Scientist: A tyrosine on a strand of our target, a DUF3396 domain-containing protein, sits surrounded by side chains from a 76-residue minibinder.

The target sequence: MDKLIVTRLLELVEPLVALSISHLTATTRQKLANDDLSVNVYPNDHGGFVYVGAPPYTVPAENDMATIFEAARLAGIVWLKFDSDAAIVDGLPIFEETDPL

The starting binder: SEREEITFEVTREEAEAFLRDREGQMVVARKLAELAEGFIPGDKERYLKRDPLQFMRALLFSLRFNGYNVKIEIID

Co-folded model of the target and the binder:
């Protein structure tokens, strides 16, 4: 019984992908840092964790995020970790820190 | 090198409450947030009210990315 309870607490692990914060516009990065995204985010010093979810999916209001969410949904990814030190993903747009929108 | 292990102790009563309802989830999530102090900066009560299970998953991800594996132990 104890092992079953512990297992259920741990087996709720959901798929996550880490990717560069460079895939977000400067405006979206600021919203991420301020916990002001249209989707749930848990910001930290280098980016943050963003919940993509499971069906029914929420479409982010931020266009750059929405593009990433669509790819994540097709790949079965439930969480995104944005990080200044994480890898660039081929095929996604890249934005400089000083870019206006 | 190998990831460090950190033990998250949960009483049987807390674990049973966790499986039962959202109030139990809030209690366990708050305990995990205390153990993982500083690993998700910001307003913990805001995150708990948003979704205690989702916040727990974010905390576990942050610990893992910072080199910790969490071992959950049930205590009496």
């Amino acid at each position: 019984m104890d092992k079953l309870i512990v297992t259920r607490l741990l087996e709720l692990v959901e798929p996550l992908v880490a990717l560069s914060i460079s895939h977000l516009t400067a405006t979206t990065r600021q919203k991420l840092a301020n916990d002001d995204l249209s989707v749930n985010v848990y910001p930290n010093d280098h980016g943050g964790f963003v919940y993509v979810g499971a069906p029914p999916y929420t479409v982010p209001a931020e266009n750059d995020m929405a593009t990433i969410f669509e790819a994540a949904r097709l790949a079965g990814i439930v969480w995104l970790k944005f990080d200044s030190d994480a890898a660039i993903v081929d095929g996604l747009p890249i934005f400089e820190e000083t870019d206006p929108l | 090198s190998e990831r460090e292990e950190i033990t998250f102790e949960v009483t049987r009563e807390e674990a049973e409450a966790f499986l039962r309802d959202r109030e139990g989830q809030m209690v366990v999530a708050r305990k995990l947030a205390e153990l993982a102090e500083g690993f998700i900066p910001g307003d913990k009560e805001r995150y708990l009210k948003r979704d205690p299970l989702q916040f727990m998953r974010a905390l576990l991800f942050s610990l893992r990315f910072n080199g910790y594996n969490v071992k959950i132990e049930i205590i009496d």

Colleague: That is target Y42, which forms an aromatic patch with F49 and W79 under binder helix 4. All the structures and binding effects we discuss are computed, not measured. Each step is compared with the incumbent, the best design so far.

Scientist: What does A58->S, in helix 4, do to the binder's affinity?

Colleague: It lowers predicted affinity sharply. Alanine rests against target Y42 and W79, whereas the serine variant has no reliable pose. A hydroxyl is probably costly to bury between those rings.

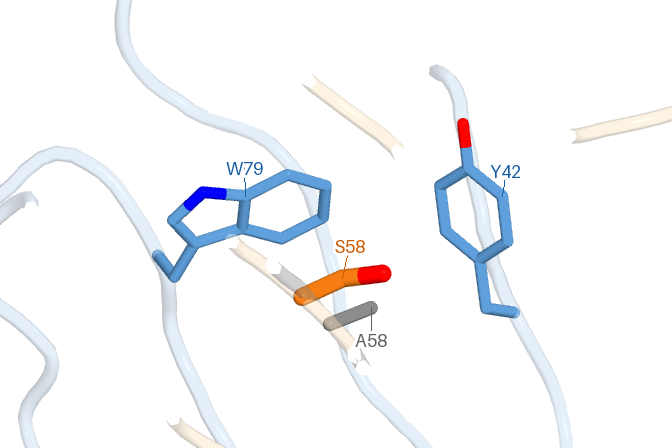
A58->S beside target Y42 and W79, with the old side chain gray, the new one orange and target residues blue. The close-ups each come from a single predicted structure, whose polar contacts are dashed; some don't hold up in repeat predictions, and the text doesn't count them.

Scientist: Does F18->I, in helix 1, disrupt association?

Colleague: Yes, severely, in the prediction. Phenylalanine touches L9 on a target helix, and with isoleucine the binder's placement becomes uncertain. Hydrophobicity alone seems insufficient.

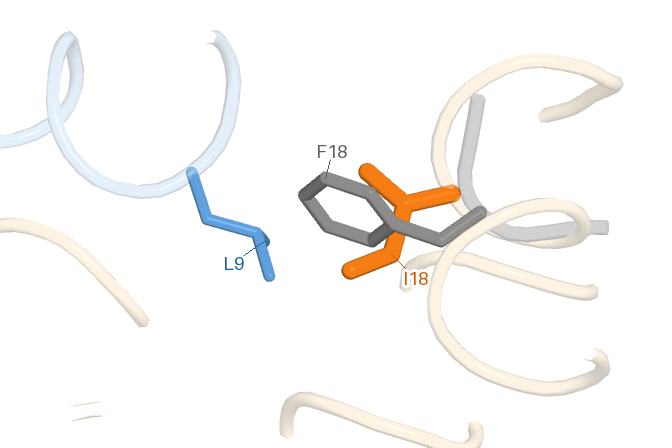
F18->I beside target L9.

Scientist: How would F55->W, in helix 4, change engagement?

Colleague: It greatly weakens modelled engagement. F55 leans on target Y42, and tryptophan yields no trustworthy arrangement. Its larger ring may crowd that spot.

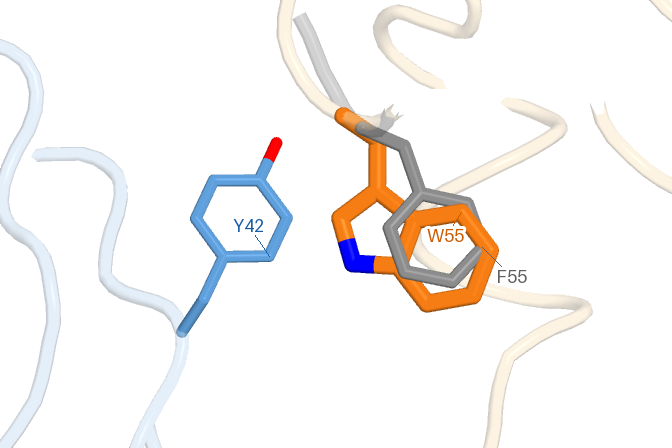
F55->W overlaid on the earlier pose, near target Y42.

Scientist: Were helix 4 to carry F65->L, how would the binder fare?

Colleague: Likely far worse than the incumbent. Phenylalanine spans target L16, F49 and K81. The leucine variant cannot be placed confidently, perhaps because it lacks the ring's reach and flat face.

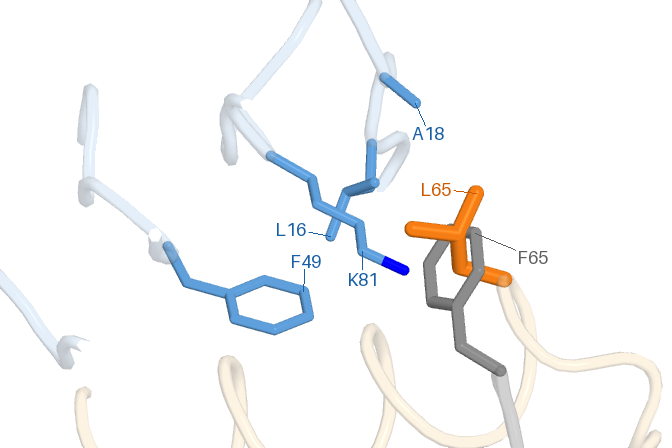
F65->L among target L16, A18, F49 and K81.

Scientist: What does Q54->M, in helix 4, do to the strength of the complex?

Colleague: It is predicted to weaken it greatly. Glutamine hydrogen-bonds to target N40 and Y42 while touching Y51 and W79. Methionine leaves the pose unresolved; it has similar length but cannot replace the amide's bonds.

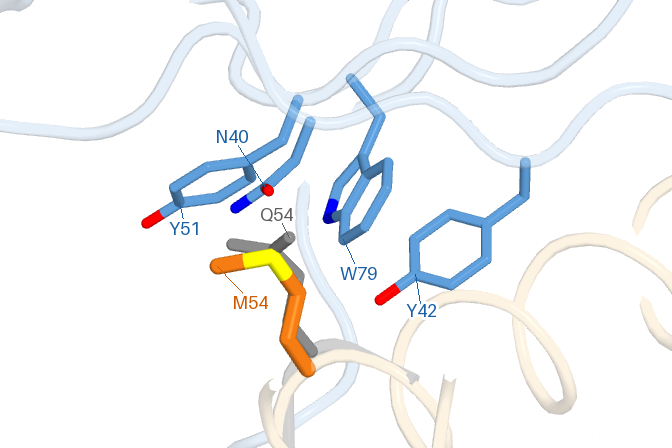
Q54->M among target N40, Y42, Y51 and W79.

Scientist: After Y47->N, in helix 3, how well does the binder bind?

Colleague: Much less well, by prediction, with no dependable pose. Y47 lies against target Y42, and small, polar asparagine probably cannot supply that surface.

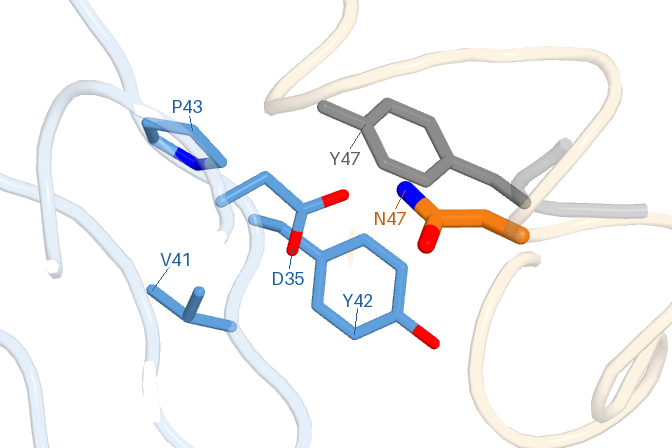
Y47->N overlaid on the earlier pose, near target D35, V41, Y42 and P43.

Scientist: What does I72->R, in strand 2, do to affinity?

Colleague: Computed affinity falls steeply. Isoleucine nestles among target V6, L9 and L10. Arginine gives no clear binding mode, plausibly because its charge suits that greasy patch poorly.

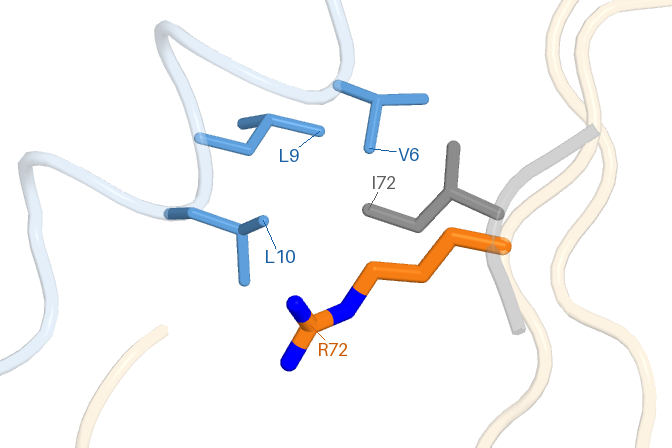
I72->R beside target V6, L9 and L10.

Scientist: Does S62->W, in helix 4, disrupt association?

Colleague: Yes, predicted association suffers. Serine touches target F49, and tryptophan reaches Y42 as well, but binder I40 loses contact with both. The bulky ring apparently gains its place at a neighbour's expense.

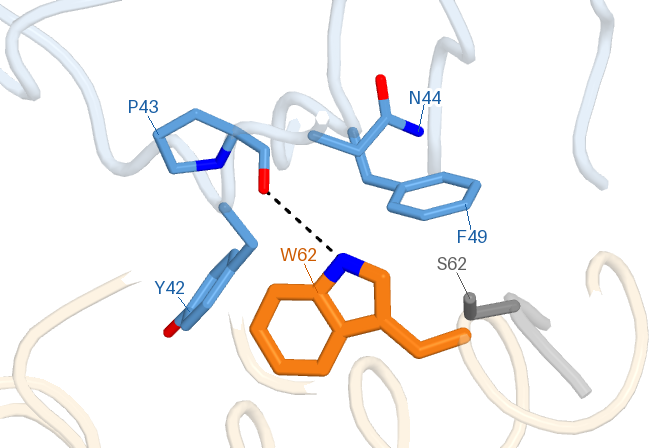
S62->W near target Y42, P43, N44 and F49.

Scientist: How would F18->L, in helix 1, change engagement?

Colleague: Expected engagement is much weaker, and the pose is uncertain. Neither leucine nor isoleucine substitutes beside target L9, suggesting that the ring's shape matters, there or within the binder's fold.

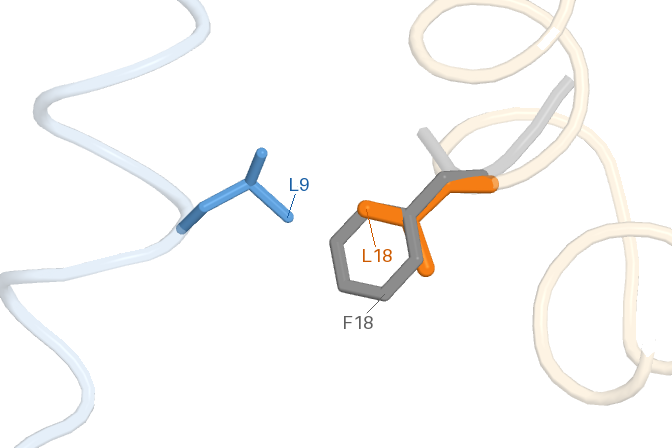
F18->L overlaid on the earlier pose, near target L9.

Scientist: Were the binder to carry the loop mutation I40->R, how would it fare?

Colleague: Likely far worse than the incumbent. Isoleucine covers target Y42 and F49, while arginine produces no convincing complex. Those rings seem to prefer a compact, nonpolar partner here.

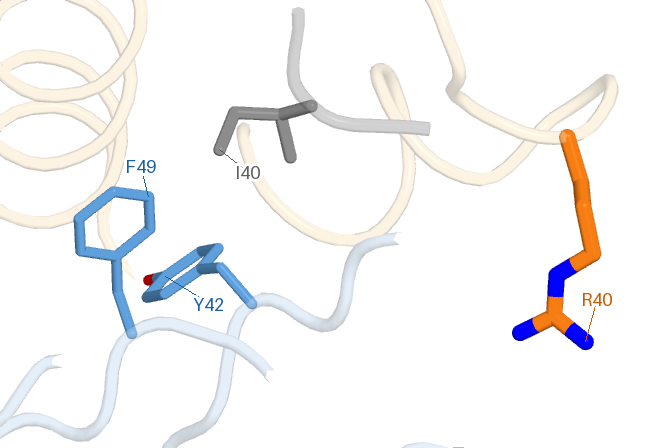
I40->R overlaid on the earlier pose, near target Y42 and F49.

Scientist: What does Y47->F, in helix 3, do to the complex's strength?

Colleague: It weakens the modelled complex drastically, leaving no reliable pose. A ring remains available for target Y42, so the tyrosine hydroxyl may matter too, though the contacts don't show why.

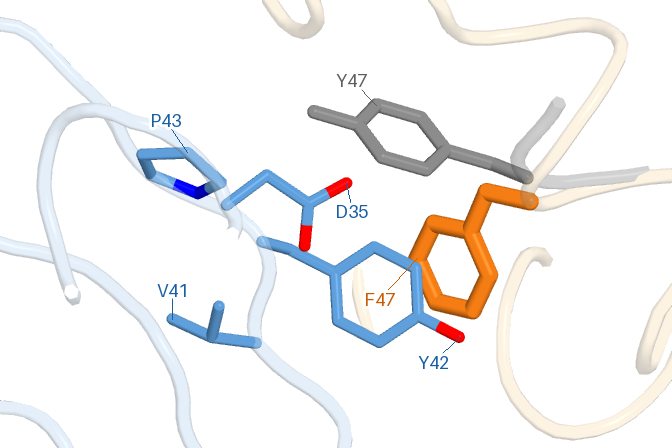
Y47->F overlaid on the earlier pose, near target D35, V41, Y42 and P43.

Scientist: After F65->K, in helix 4, how well does it bind?

Colleague: Predicted binding is far poorer, and the geometry doubtful. Lysine removes the ring from target L16 and F49, and its charge may also repel target K81.

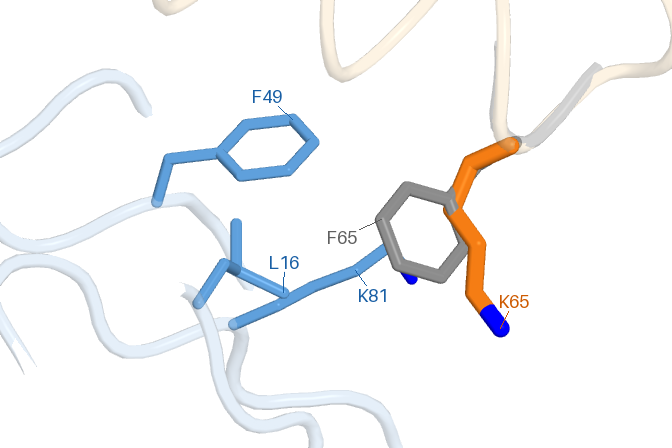
F65->K overlaid on the earlier pose, near target L16, F49 and K81.

Scientist: What does Q54->A, in helix 4, do to affinity?

Colleague: It lowers expected affinity greatly, and no credible pose emerges. Like methionine, alanine lacks the amide that bonds to target N40 and Y42, which points to those bonds as important. The starting design is still the incumbent.

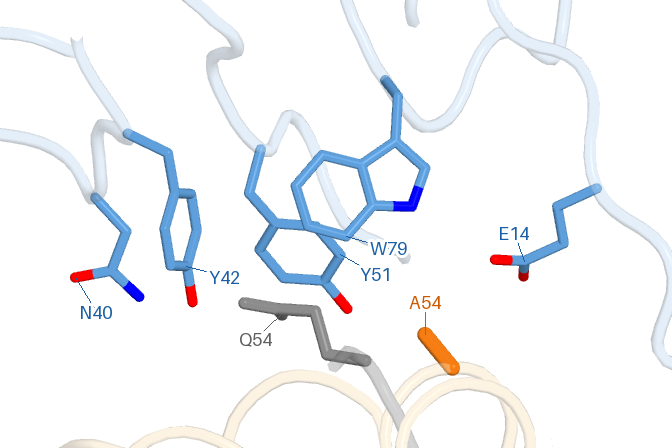
Q54->A among target E14, N40, Y42, Y51 and W79.

Scientist: Does R57->Q, in helix 4, disrupt association?

Colleague: No, predicted association improves, making this the incumbent. Arginine forms a salt bridge with target E14, hydrogen-bonds to the L12 backbone and touches W79. Glutamine gives up those polar links but both touches and hydrogen-bonds to W79. A short amide beside the indole may be worth more than a flexible charge pair.

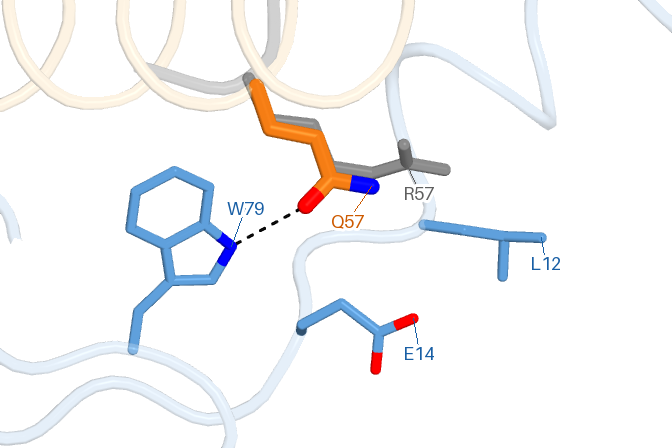
R57->Q near target L12, E14 and W79.

Scientist: How would adding M56->Y, in helix 4, change engagement?

Colleague: It leaves modelled engagement about unchanged. Methionine has no persistent target contact here; tyrosine meets target L10 and L12 and hydrogen-bonds to the L10 backbone. Why this brings no gain is unclear, and the incumbent keeps M56.

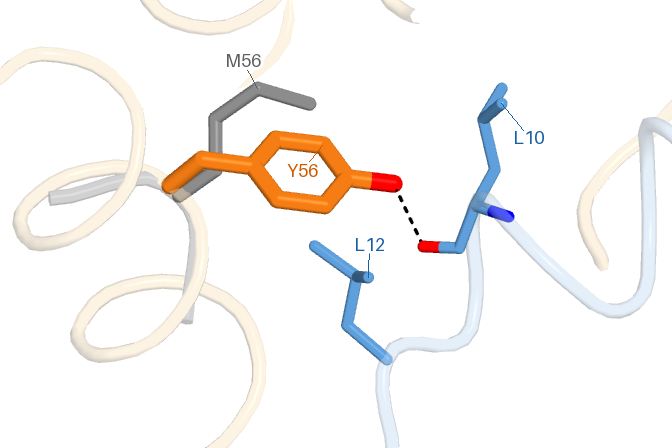
M56->Y beside target L10 and L12.

Scientist: Were helix 4 to carry F65->V, how would the binder fare?

Colleague: Likely worse than the incumbent. Valine still touches target K81 but loses L16 and F49. Together with leucine and lysine, it suggests that this hydrophobic surface needs a broad ring.

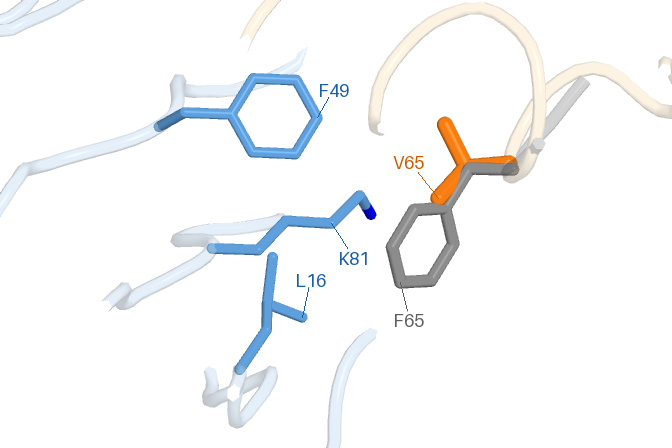
F65->V near target L16, F49 and K81.

Scientist: What does R50->Y, in helix 3, do to the complex's strength?

Colleague: Computed strength drops sharply. Arginine pairs with target D35, touches N40 and hydrogen-bonds to the V41 backbone. With tyrosine the pose is unsettled, probably because a neutral ring cannot reproduce that network.

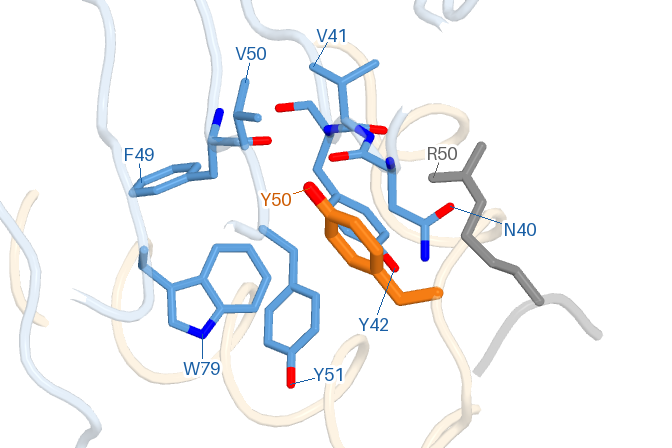
R50->Y overlaid on the earlier pose, near target residues including N40, V41 and Y42.

Scientist: After the loop mutation P41->K, how well does it bind?

Colleague: Better than before, by prediction, so it joins R57->Q in the incumbent. Lysine keeps proline's contact with target N44 and adds a salt bridge to D45 and a backbone-to-backbone hydrogen bond with P43. Replacing proline frees a backbone NH, so both backbone and charge may help, although binder I40 loses touch with target F49.

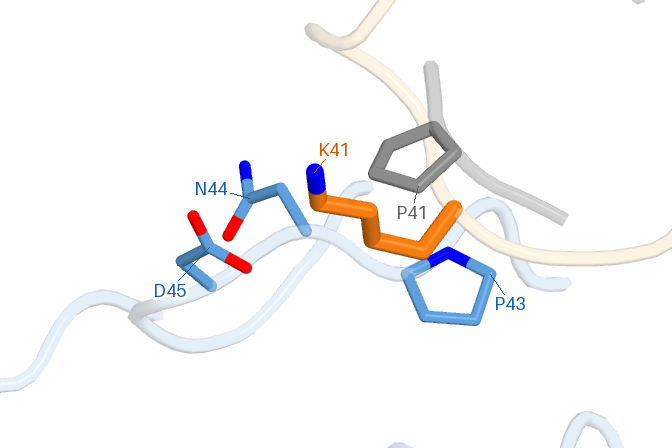
P41->K beside target P43, N44 and D45.

Scientist: What does A58->G, in helix 4, do to affinity?

Colleague: This step lowers predicted affinity steeply and leaves no dependable pose. Glycine removes the methyl against target Y42 and W79 and may loosen the helix. Given serine's result, a small nonpolar side chain seems to fit best.

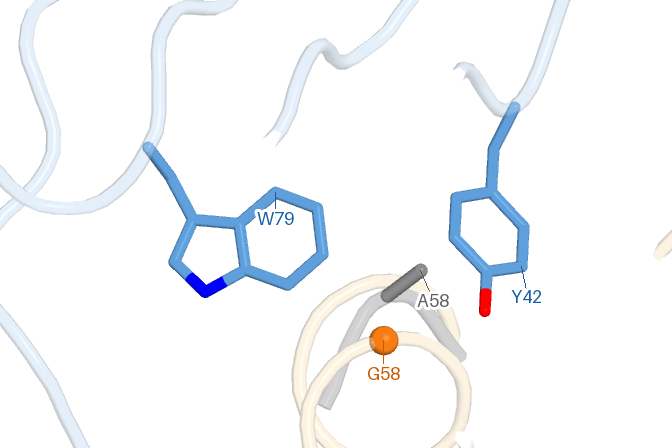
A58->G beside target Y42 and W79.

Scientist: Which design comes out best overall?

Colleague: The one carrying R57->Q and P41->K. It is predicted to bind far better than the start, with a confidently modelled interface.

Its sequence: SEREEITFEVTREEAEAFLRDREGQMVVARKLAELAEGFIKGDKERYLKRDPLQFMQALLFSLRFNGYNVKIEIID

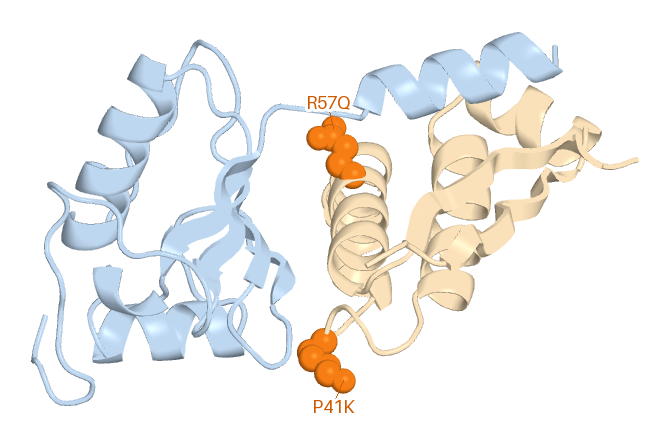
The final complex, target pale blue and binder pale orange, with the side chains from R57->Q and P41->K as orange spheres.

Scientist: So what does this target want from a binder?

Colleague: The predictions favor a close hydrophobic fit over target Y42, F49, W79 and L16. The binder supplies tyrosine at 47, phenylalanines at 55, 65 and the untested 61, isoleucine at 40, and small residues at 58 and 62. Binder F18 and I72 cover the target helix around L9.

They also favor specific polar partners: binder Q54 for target N40 and Y42, Q57 for target W79, and positively charged R50 and K41 for target D35 and D45.

They disfavor positive charge at binder 40, 65 or 72, tryptophan's bulk at 55 or 62, losing the rings at 18 or 65, and removing the amide at 54. Even mutations as modest as Y47->F and A58->S are predicted to cost heavily, and extra contacts alone do not promise a gain.